The target is the Ada DNA repair metal-binding domain-containing protein.

Target sequence: MSRPFLLLGPQGQPVQSTEPGTLGGHRQSRIYGRLDCPAALRAMARGGYVAHRVFFLDEATARSAGYRPCAVCMPGEYAKWKVQYSM

Starting nanobody sequence, numbered sequentially rather than by an antibody scheme: QVQLVESGGGLVQAGGSLRLSCAASGSTFPAIIMGWYRQAPGKQRDFLAVIDSRGNTIYADSVKGRFTISRDNAKNTAYLQMNSLKVEDTAVYYCAAEDRRELYYLYWGQGTQVTVSS

Here is the predicted structure of the unmutated complex.
């Protein structure tokens, strides 16, 4: 029996899932992005990043939890979010 | 549960080389990010190098040009090639890995001692 994955749900609460997260996030900045985001790698190098590292099943869940897309690894999604948010 | 097993530490003369290995076991998924850190007695743990699953790397300035991080995704193993070792490189060297099964958590190895004699 596989261990469940621990993700964040749509209200930002921890949830168990039978499927792995497809997106990563940073709890303090409220930014989500690709699992292999270059900005996440740089943050790991500085230390302390992992204490705030979270995972989401999908983009809809991350958005519902109040996270915005990363401008570095998801620039198209960020641009759409920024236009919508400023209107 | 993920376990990290470091190997390759030991005693080496200044100017010498060592290659450290860190094998991640107990996970069905490759680590997203793996890294190497070190801690000398009485000092804070220092960042050395990190590598992502696509092979992108970042190095601390103090080791750039002397140390090389690499990984083998099929073996879920990271390596640290250390060249031109100096007495100030003496420390316990730690491997670290991120795993998608845990929030807020970086797995750490137990450390391997590297001692550089002059």
């Amino acid at each position: 029996m596989s261990r469940p994955f621990l993700l964040l749900g749509p209200q930002g609460q921890p949830v168990q899932s039978t499927e792995p997260g497809t997106l990563g996030g940073h709890r303090q900045s409220r930014i989500y992005g690709r699992l292999d985001c270059p900005a996440a790698l740089r943050a790991m190098a500085r230390g302390g990043y992992v204490a705030h590292r979270v995972f989401f099943l999908d983009e809809a869940t991350a958005r519902s939890a109040g996270y915005r897309p990363c401008a570095v690894c998801m620039p198209g999604e960020y641009a759409k979010w920024k236009v919508q948010y400023s209107m | 549960q993920v376990q990290l097993v470091e190997s390759g530490g030991g005693l080496v003369q200044a100017g010498g080389s060592l290659r450290l290995s860190c094998a991640a076991s107990g996970s069905t998924f490759p680590a997203i990010i793996m890294g190497w850190y070190r801690q000398a007695p009485g000092k804070q743990r220092d960042f050395l190098a990190v590598i992502d699953s696509r092979g992108n790397t970042i190095y601390a300035d103090s080791v750039k040009g002397r140390f090389t991080i690499s990984r083998d995704n099929a073996k879920n193993t990271a390596y640290l090639q250390m060249n031109s070792l100096k007495v100030e490189d003496t420390a316990v060297y730690y491997c670290a890995a991120e795993d998608r099964r845990e929030l807020y958590y970086l797995y750490w190895g137990q450390g391997t001692q590297v001692t550089v004699s002059s």

All structures and binding effects described here are computed predictions, not experimental measurements.

## Variant 1: I58W

I58W is likely a setback. In the starting design, I58 of the binder's CDR2 rests against L41 and R42 on a target helix. With tryptophan, no reliable binding arrangement emerges, perhaps because the ring is too bulky there. The starting design remains the parent sequence.

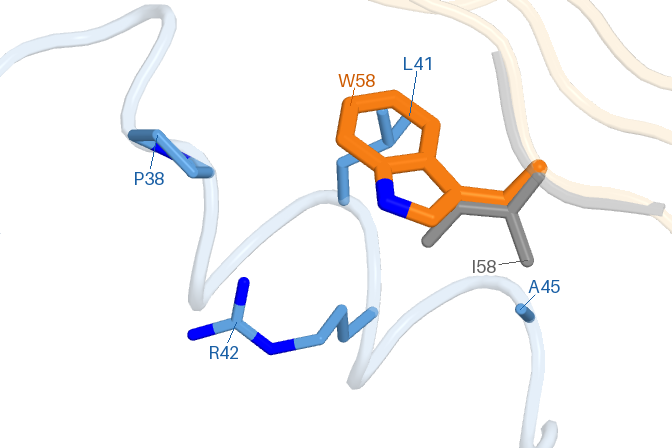
I58W overlaid on the earlier pose near target P38, L41, R42 and A45, with the old side chain gray, the new one orange and target residues blue. The close-ups each come from a single predicted structure, whose polar contacts are dashed; the text counts only contacts that most of the models share.

## Variant 2: D52N/N56L

Introducing D52N/N56L into CDR2 greatly increases predicted affinity. N52 keeps the aspartate's contact with target L41 and adds a hydrogen bond to the target's D36 backbone. Where N56 only grazed L41, leucine lies against both it and target P38. Removing a negative charge near D36 and covering a hydrophobic patch could each help. This variant becomes the parent sequence.

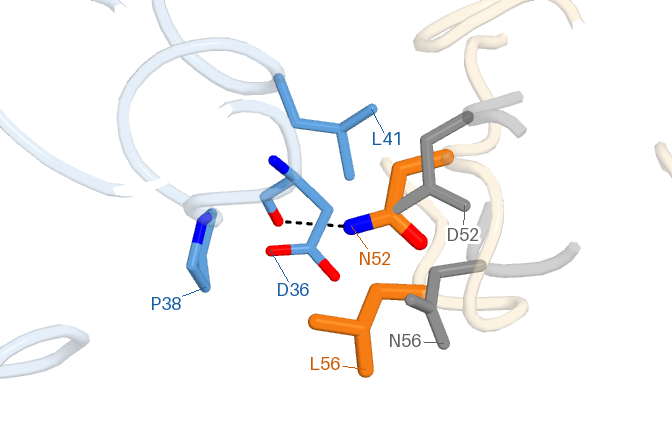
D52N/N56L beside target D36, P38 and L41.

## Variant 3: N52R

Following N52R, predicted binding is sharply reduced. The parent's asparagine fits against target L41 and the D36 backbone, whereas the arginine variant cannot be placed with confidence. A positive charge near D36 sounds attractive, but this site probably lacks room for so long a side chain. N52 stays.

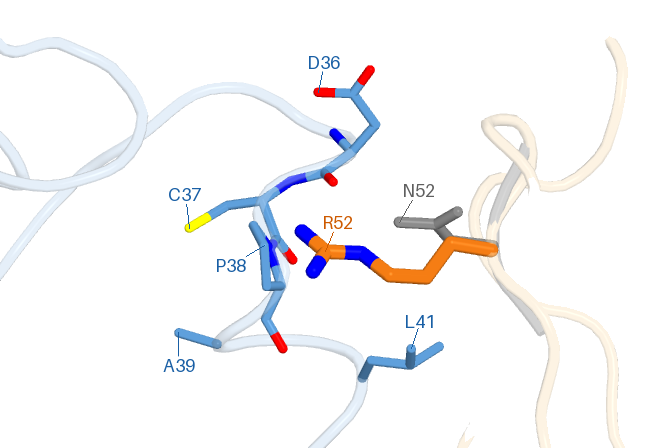
N52R overlaid on the earlier pose near target D36, P38 and L41.

## Variant 4: Y107F

The computed verdict on Y107F is essentially unchanged binding. This CDR3 tyrosine only brushes target R3, and phenylalanine makes no lasting contact, so the hydroxyl appears to contribute little in this parent. The replacement is not kept.

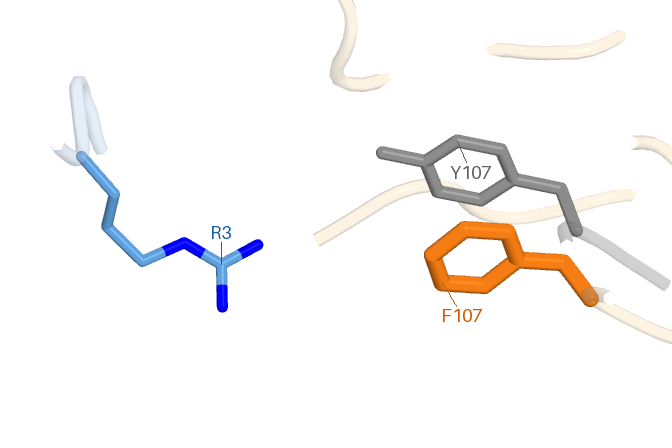
Y107F near target R3.

## Variant 5: L103P

Given L103P, the variant is expected to far surpass the parent sequence in binding. Leucine at this CDR3 position touches target strand residues L6 and V54. Proline keeps only L6, while neighboring binder Y104 gains contact with target R53. Since proline restricts backbone motion, it may hold the loop in a shape that suits the target. L103P is carried forward.

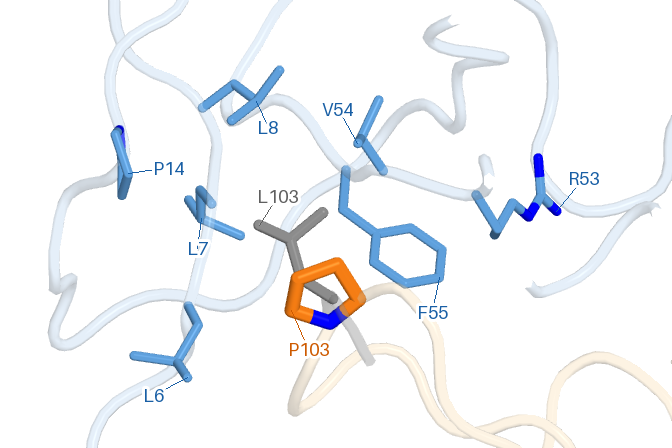
L103P among target L6, L8, R53, V54 and F55.

## Variant 6: R54H/E98Y

The predicted effect of R54H/E98Y, judged against the parent sequence, is a large reduction in binding. Binder R54 in CDR2 forms a salt bridge with target D36, and E98 in CDR3 forms one with target R53. Both replacements give up the complementary charge, which may explain why no dependable complex is found. Neither is kept.

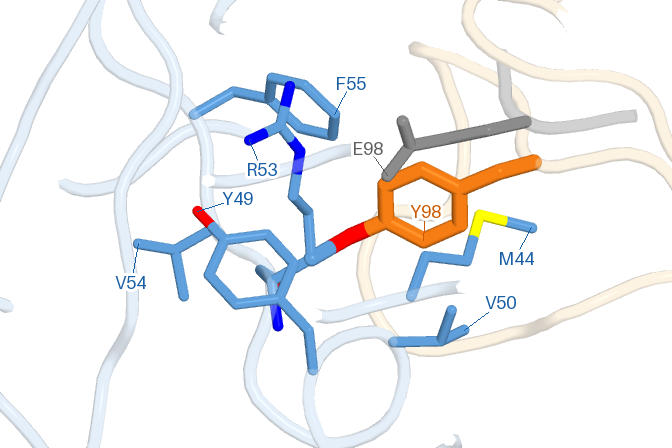
E98Y near target M44, R53 and F55.

## Variant 7: R100Y/E102K

R100Y/E102K is likely a major setback. In the parent's CDR3, R100 lies against target P20, L35 and F55 and hydrogen-bonds to the G21 backbone, while E102 pairs with target R3. The variant's placement is too uncertain to read contacts from, though lysine would plausibly repel R3. The parent sequence stands.

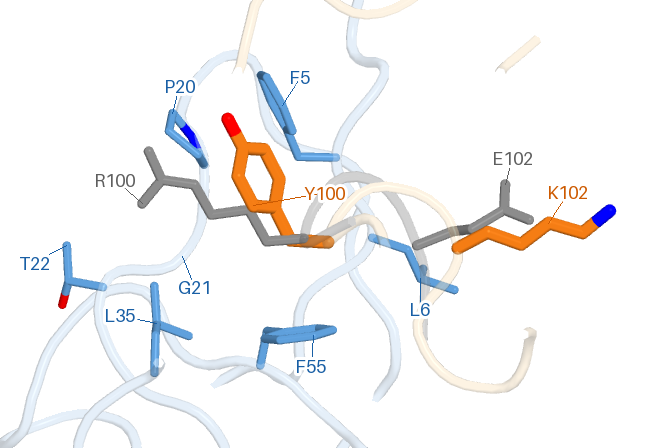
R100Y/E102K near target F5, P20, G21, L35 and F55.

## Variant 8: E98Y/Y107G

Introducing E98Y/Y107G greatly decreases modelled affinity. Y98 still touches target M44, R53 and F55 and adds target V50, but the R53 salt bridge disappears, as does the backbone hydrogen bond between binder R101 and target L6. G107 loses a faint contact with target R3. Extra packing seems a poor substitute for charge pairing, although glycine may also loosen the loop. Both replacements are dropped.

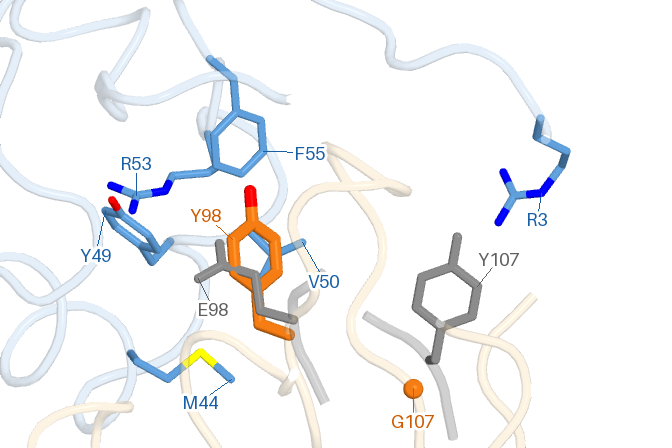
E98Y/Y107G with target R3, M44, V50, R53 and F55.

## Variant 9: I33N/R100W

Following I33N/R100W, computed binding is much weaker. In CDR1, N33 retains isoleucine's contacts with target L41 and M44, but sets a polar amide against hydrophobic side chains. W100 adds contact with target F5 yet loses the hydrogen bond to target G21, and binder R101 loses its backbone bond to target L6. Either replacement could be responsible, and neither is retained.

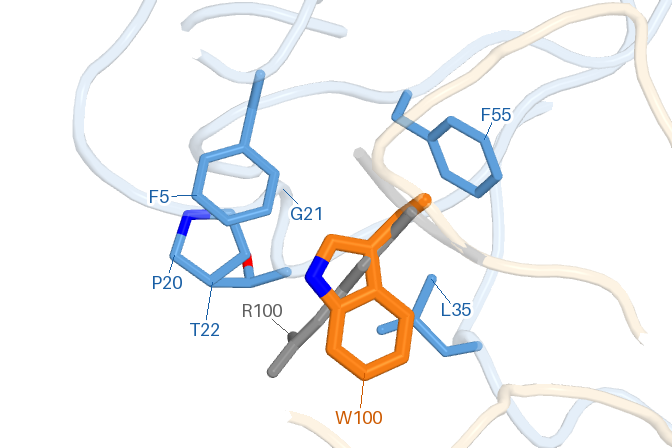
R100W among target F5, P20, G21, L35 and F55.

## Variant 10: R101E/E102Q

The predicted verdict on R101E/E102Q is greatly reduced binding. The parent's R101 in CDR3 touches target R3 and F5 and hydrogen-bonds to the backbone at R3 and L6. Glutamate keeps only the F5 contact, and neutral Q102 gives up the R3 salt bridge. Shifting the negative charge along by one residue apparently fails to preserve this network, so the parent sequence is unchanged.

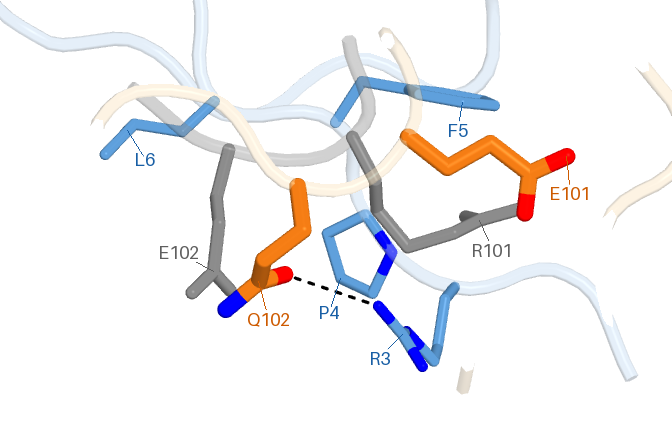
R101E/E102Q beside target R3, F5 and L6.

## Variant 11: R101W/P103V

Given R101W/P103V, the variant is expected to bind far less well than the parent sequence. W101 preserves most of arginine's contacts but not the hydrogen bond to the target's R3 backbone. V103 touches target V54 as well as L6, at the price of proline's rigidity. Either loss could outweigh the added packing, and the pair is discarded.

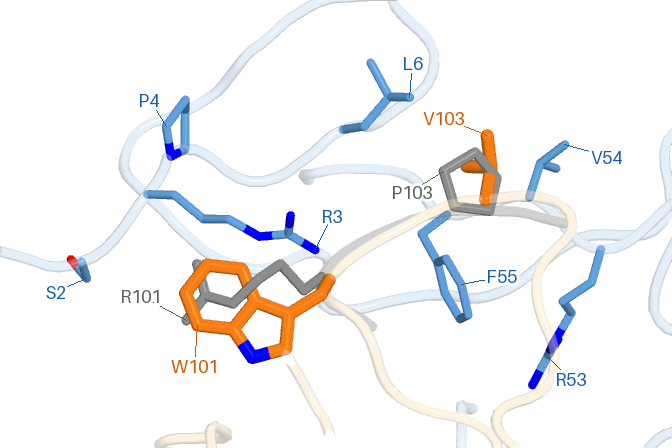
R101W/P103V near target R3, L6 and V54.

## Variant 12: R101G/L106V

The modelled effect of R101G/L106V on binding is a steep reduction. G101 merely skims target P4 and F5, without arginine's hydrogen bonds to target R3 and L6. Further along CDR3, V106 keeps leucine's contacts with target M44 and V50. The contacts point toward position 101, though the two effects are not separated. The parent sequence is retained.

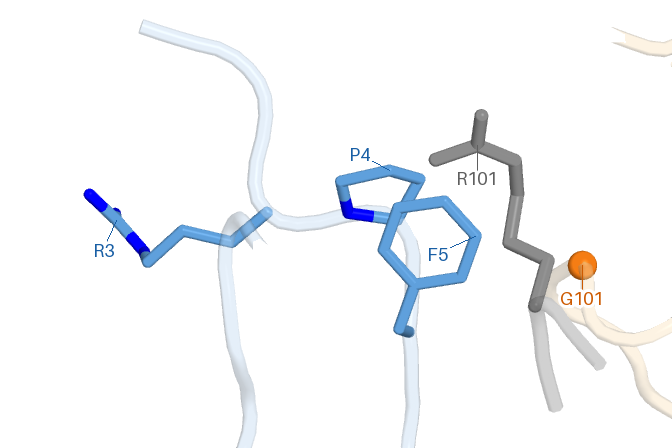
R101G beside target R3, P4 and F5.

## Variant 13: P103W

P103W is likely a severe setback. Tryptophan extends beyond proline's contact with target L6 to reach L8, P14, V54 and F55, and even hydrogen-bonds to the L6 backbone. These contacts do not explain the outcome, which fits the idea that loop shape matters more here than surface covered. P103 stays.

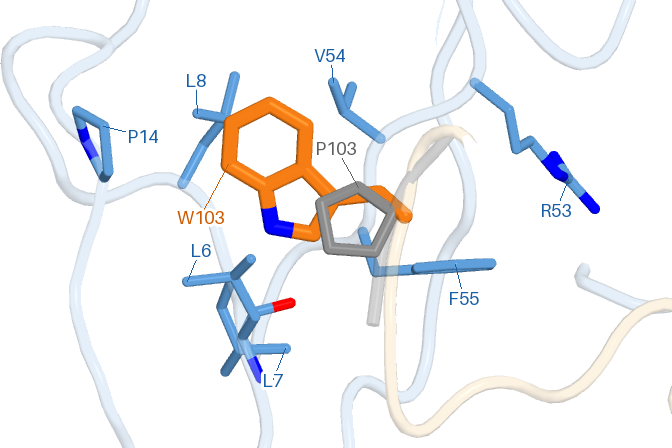
P103W among target L6, L8, P14, V54 and F55.

## Variant 14: L56N/E102R

Introducing L56N/E102R decreases predicted affinity. Restoring asparagine at 56 gives up leucine's packing against target P38 and L41. R102 loses the salt bridge to target R3 and only grazes target F55, while binder R101 loses its hydrogen bond to the R3 backbone. Both changes plausibly contribute, and neither is carried forward.

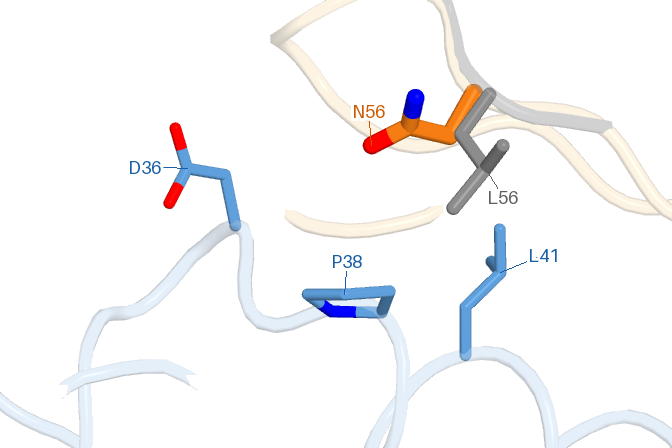
L56N beside target D36, P38 and L41.

## Variant 15: E102D/Y105K

Following E102D/Y105K, predicted binding is enhanced. The shorter aspartate keeps the salt bridge to target R3, and K105 in CDR3, like the tyrosine before it, hardly reaches target V50. Binder R100 gains contact with target F5, although R101 now lies close to the like charge of R3. The contacts offer no clear reason for the gain. This variant becomes the parent sequence.

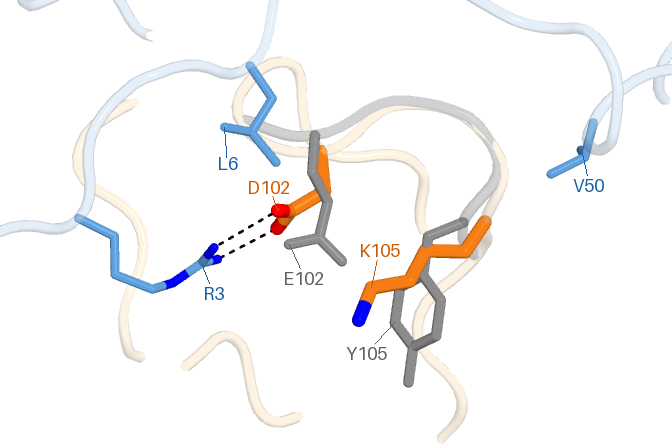
E102D/Y105K with target R3, L6 and V50.

## Variant 16: R100Y/D102I

The modelled verdict on R100Y/D102I is much weaker binding. Y100 touches target P20 and L35 in addition to arginine's contact with F5. However, I102 cannot pair with target R3, and binder R101 loses its hydrogen bond to that residue's backbone. Losing the hold on R3 is a plausible cause, though tyrosine may share the blame. Both are dropped.

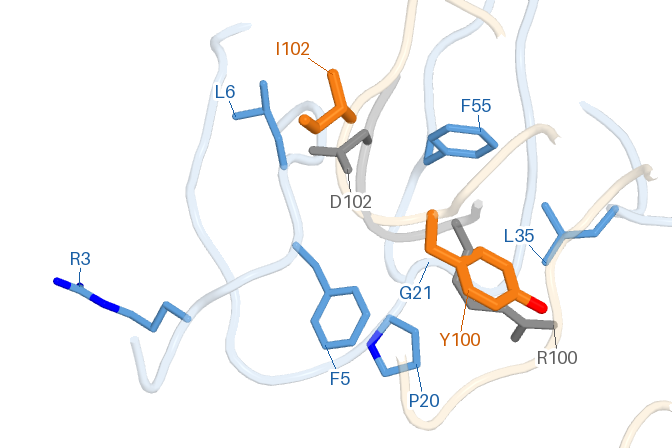
R100Y/D102I near target R3, F5, P20 and L35.

## Variant 17: L106W

Given L106W, the variant is expected to fall far short of the parent sequence in binding. Tryptophan meets the same target residues as leucine, M44 and V50, but binder Y104 loses contact with target R27 and H52, and binder R100 shifts away from target F5. The larger ring probably pushes CDR3 out of position. L106 stays.

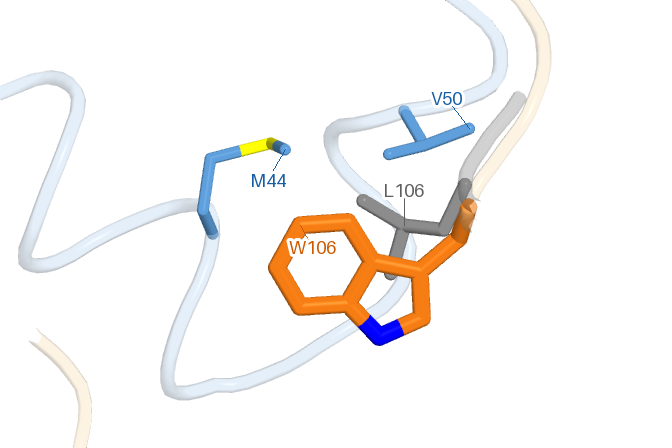
L106W against target M44 and V50.

## Variant 18: T57Y/Y104D

The computed effect of T57Y/Y104D on binding is a large reduction. Position 57 in CDR2 scarcely meets target L41 with either side chain. Y104, by contrast, lies against target R27, H52, R53 and V54 and forms a backbone hydrogen bond with R53. Aspartate trades all this for a salt bridge to R27, probably a poor exchange. The parent sequence stands.

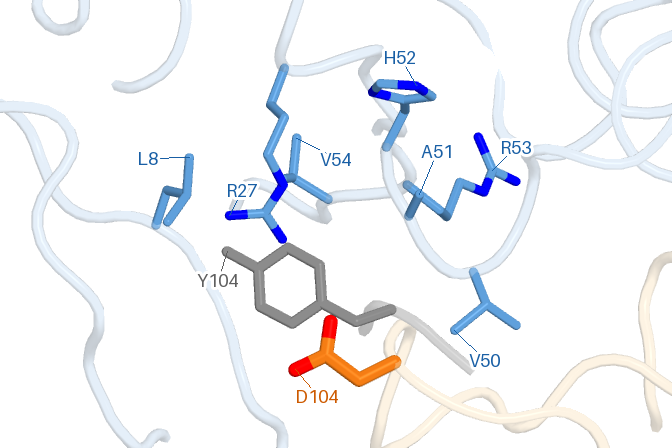
Y104D among target R27, H52, R53 and V54.

## Variant 19: P103E/Y104G

P103E/Y104G is likely a large setback. E103 keeps proline's contacts with target L6 and F55 and adds a salt bridge to target R27. G104 retains the backbone bond to target R53 but none of tyrosine's packing. Again, pairing with R27 does not seem to compensate for a missing ring, and the loop is presumably more flexible too. Neither replacement is kept.

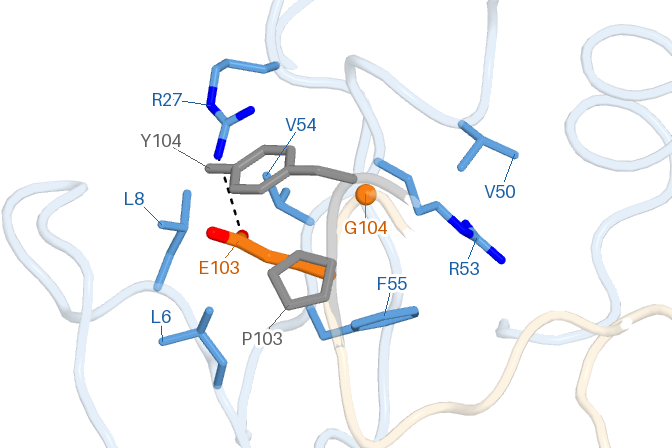
P103E/Y104G near target L6, R27, R53 and F55.

## What the target wants

The best design is variant 15, which carries D52N/N56L/E102D/L103P/Y105K and is predicted to bind far better than the starting nanobody, with a confidently modelled interface.

Final sequence: QVQLVESGGGLVQAGGSLRLSCAASGSTFPAIIMGWYRQAPGKQRDFLAVINSRGLTIYADSVKGRFTISRDNAKNTAYLQMNSLKVEDTAVYYCAAEDRRDPYKLYWGQGTQVTVSS

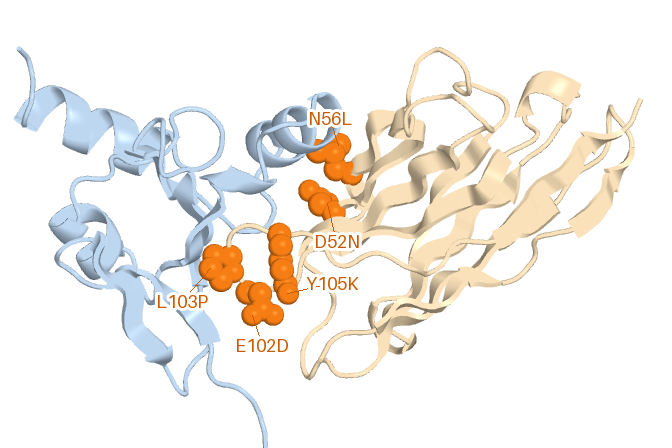
The final complex, with the target pale blue, the binder pale orange and side chains that differ from the start as orange spheres.

Against the target helix bearing P38, L41 and M44, the predictions favor moderately sized hydrophobic residues, namely binder I33, L56, I58 and L106, with a compact, neutral hydrogen-bonding residue at 52. Along the target's strands, they favor a CDR3 with arginine at 101 for hydrogen bonding, proline at 103 for shape and tyrosine at 104 for broad packing. Charges are best matched: binder R54 to target D36, binder E98 to target R53, and an acidic residue at 102 to target R3. Many of these preferences come from paired replacements, so individual contributions remain uncertain.

The predictions argue against tryptophan at 58, 103 or 106 and arginine at 52, each tested alone. They also disfavor every variant with an aromatic residue at 100, a broken native salt bridge or no ring at 104. On this target, a side chain that touches more residues is often predicted to bind less well.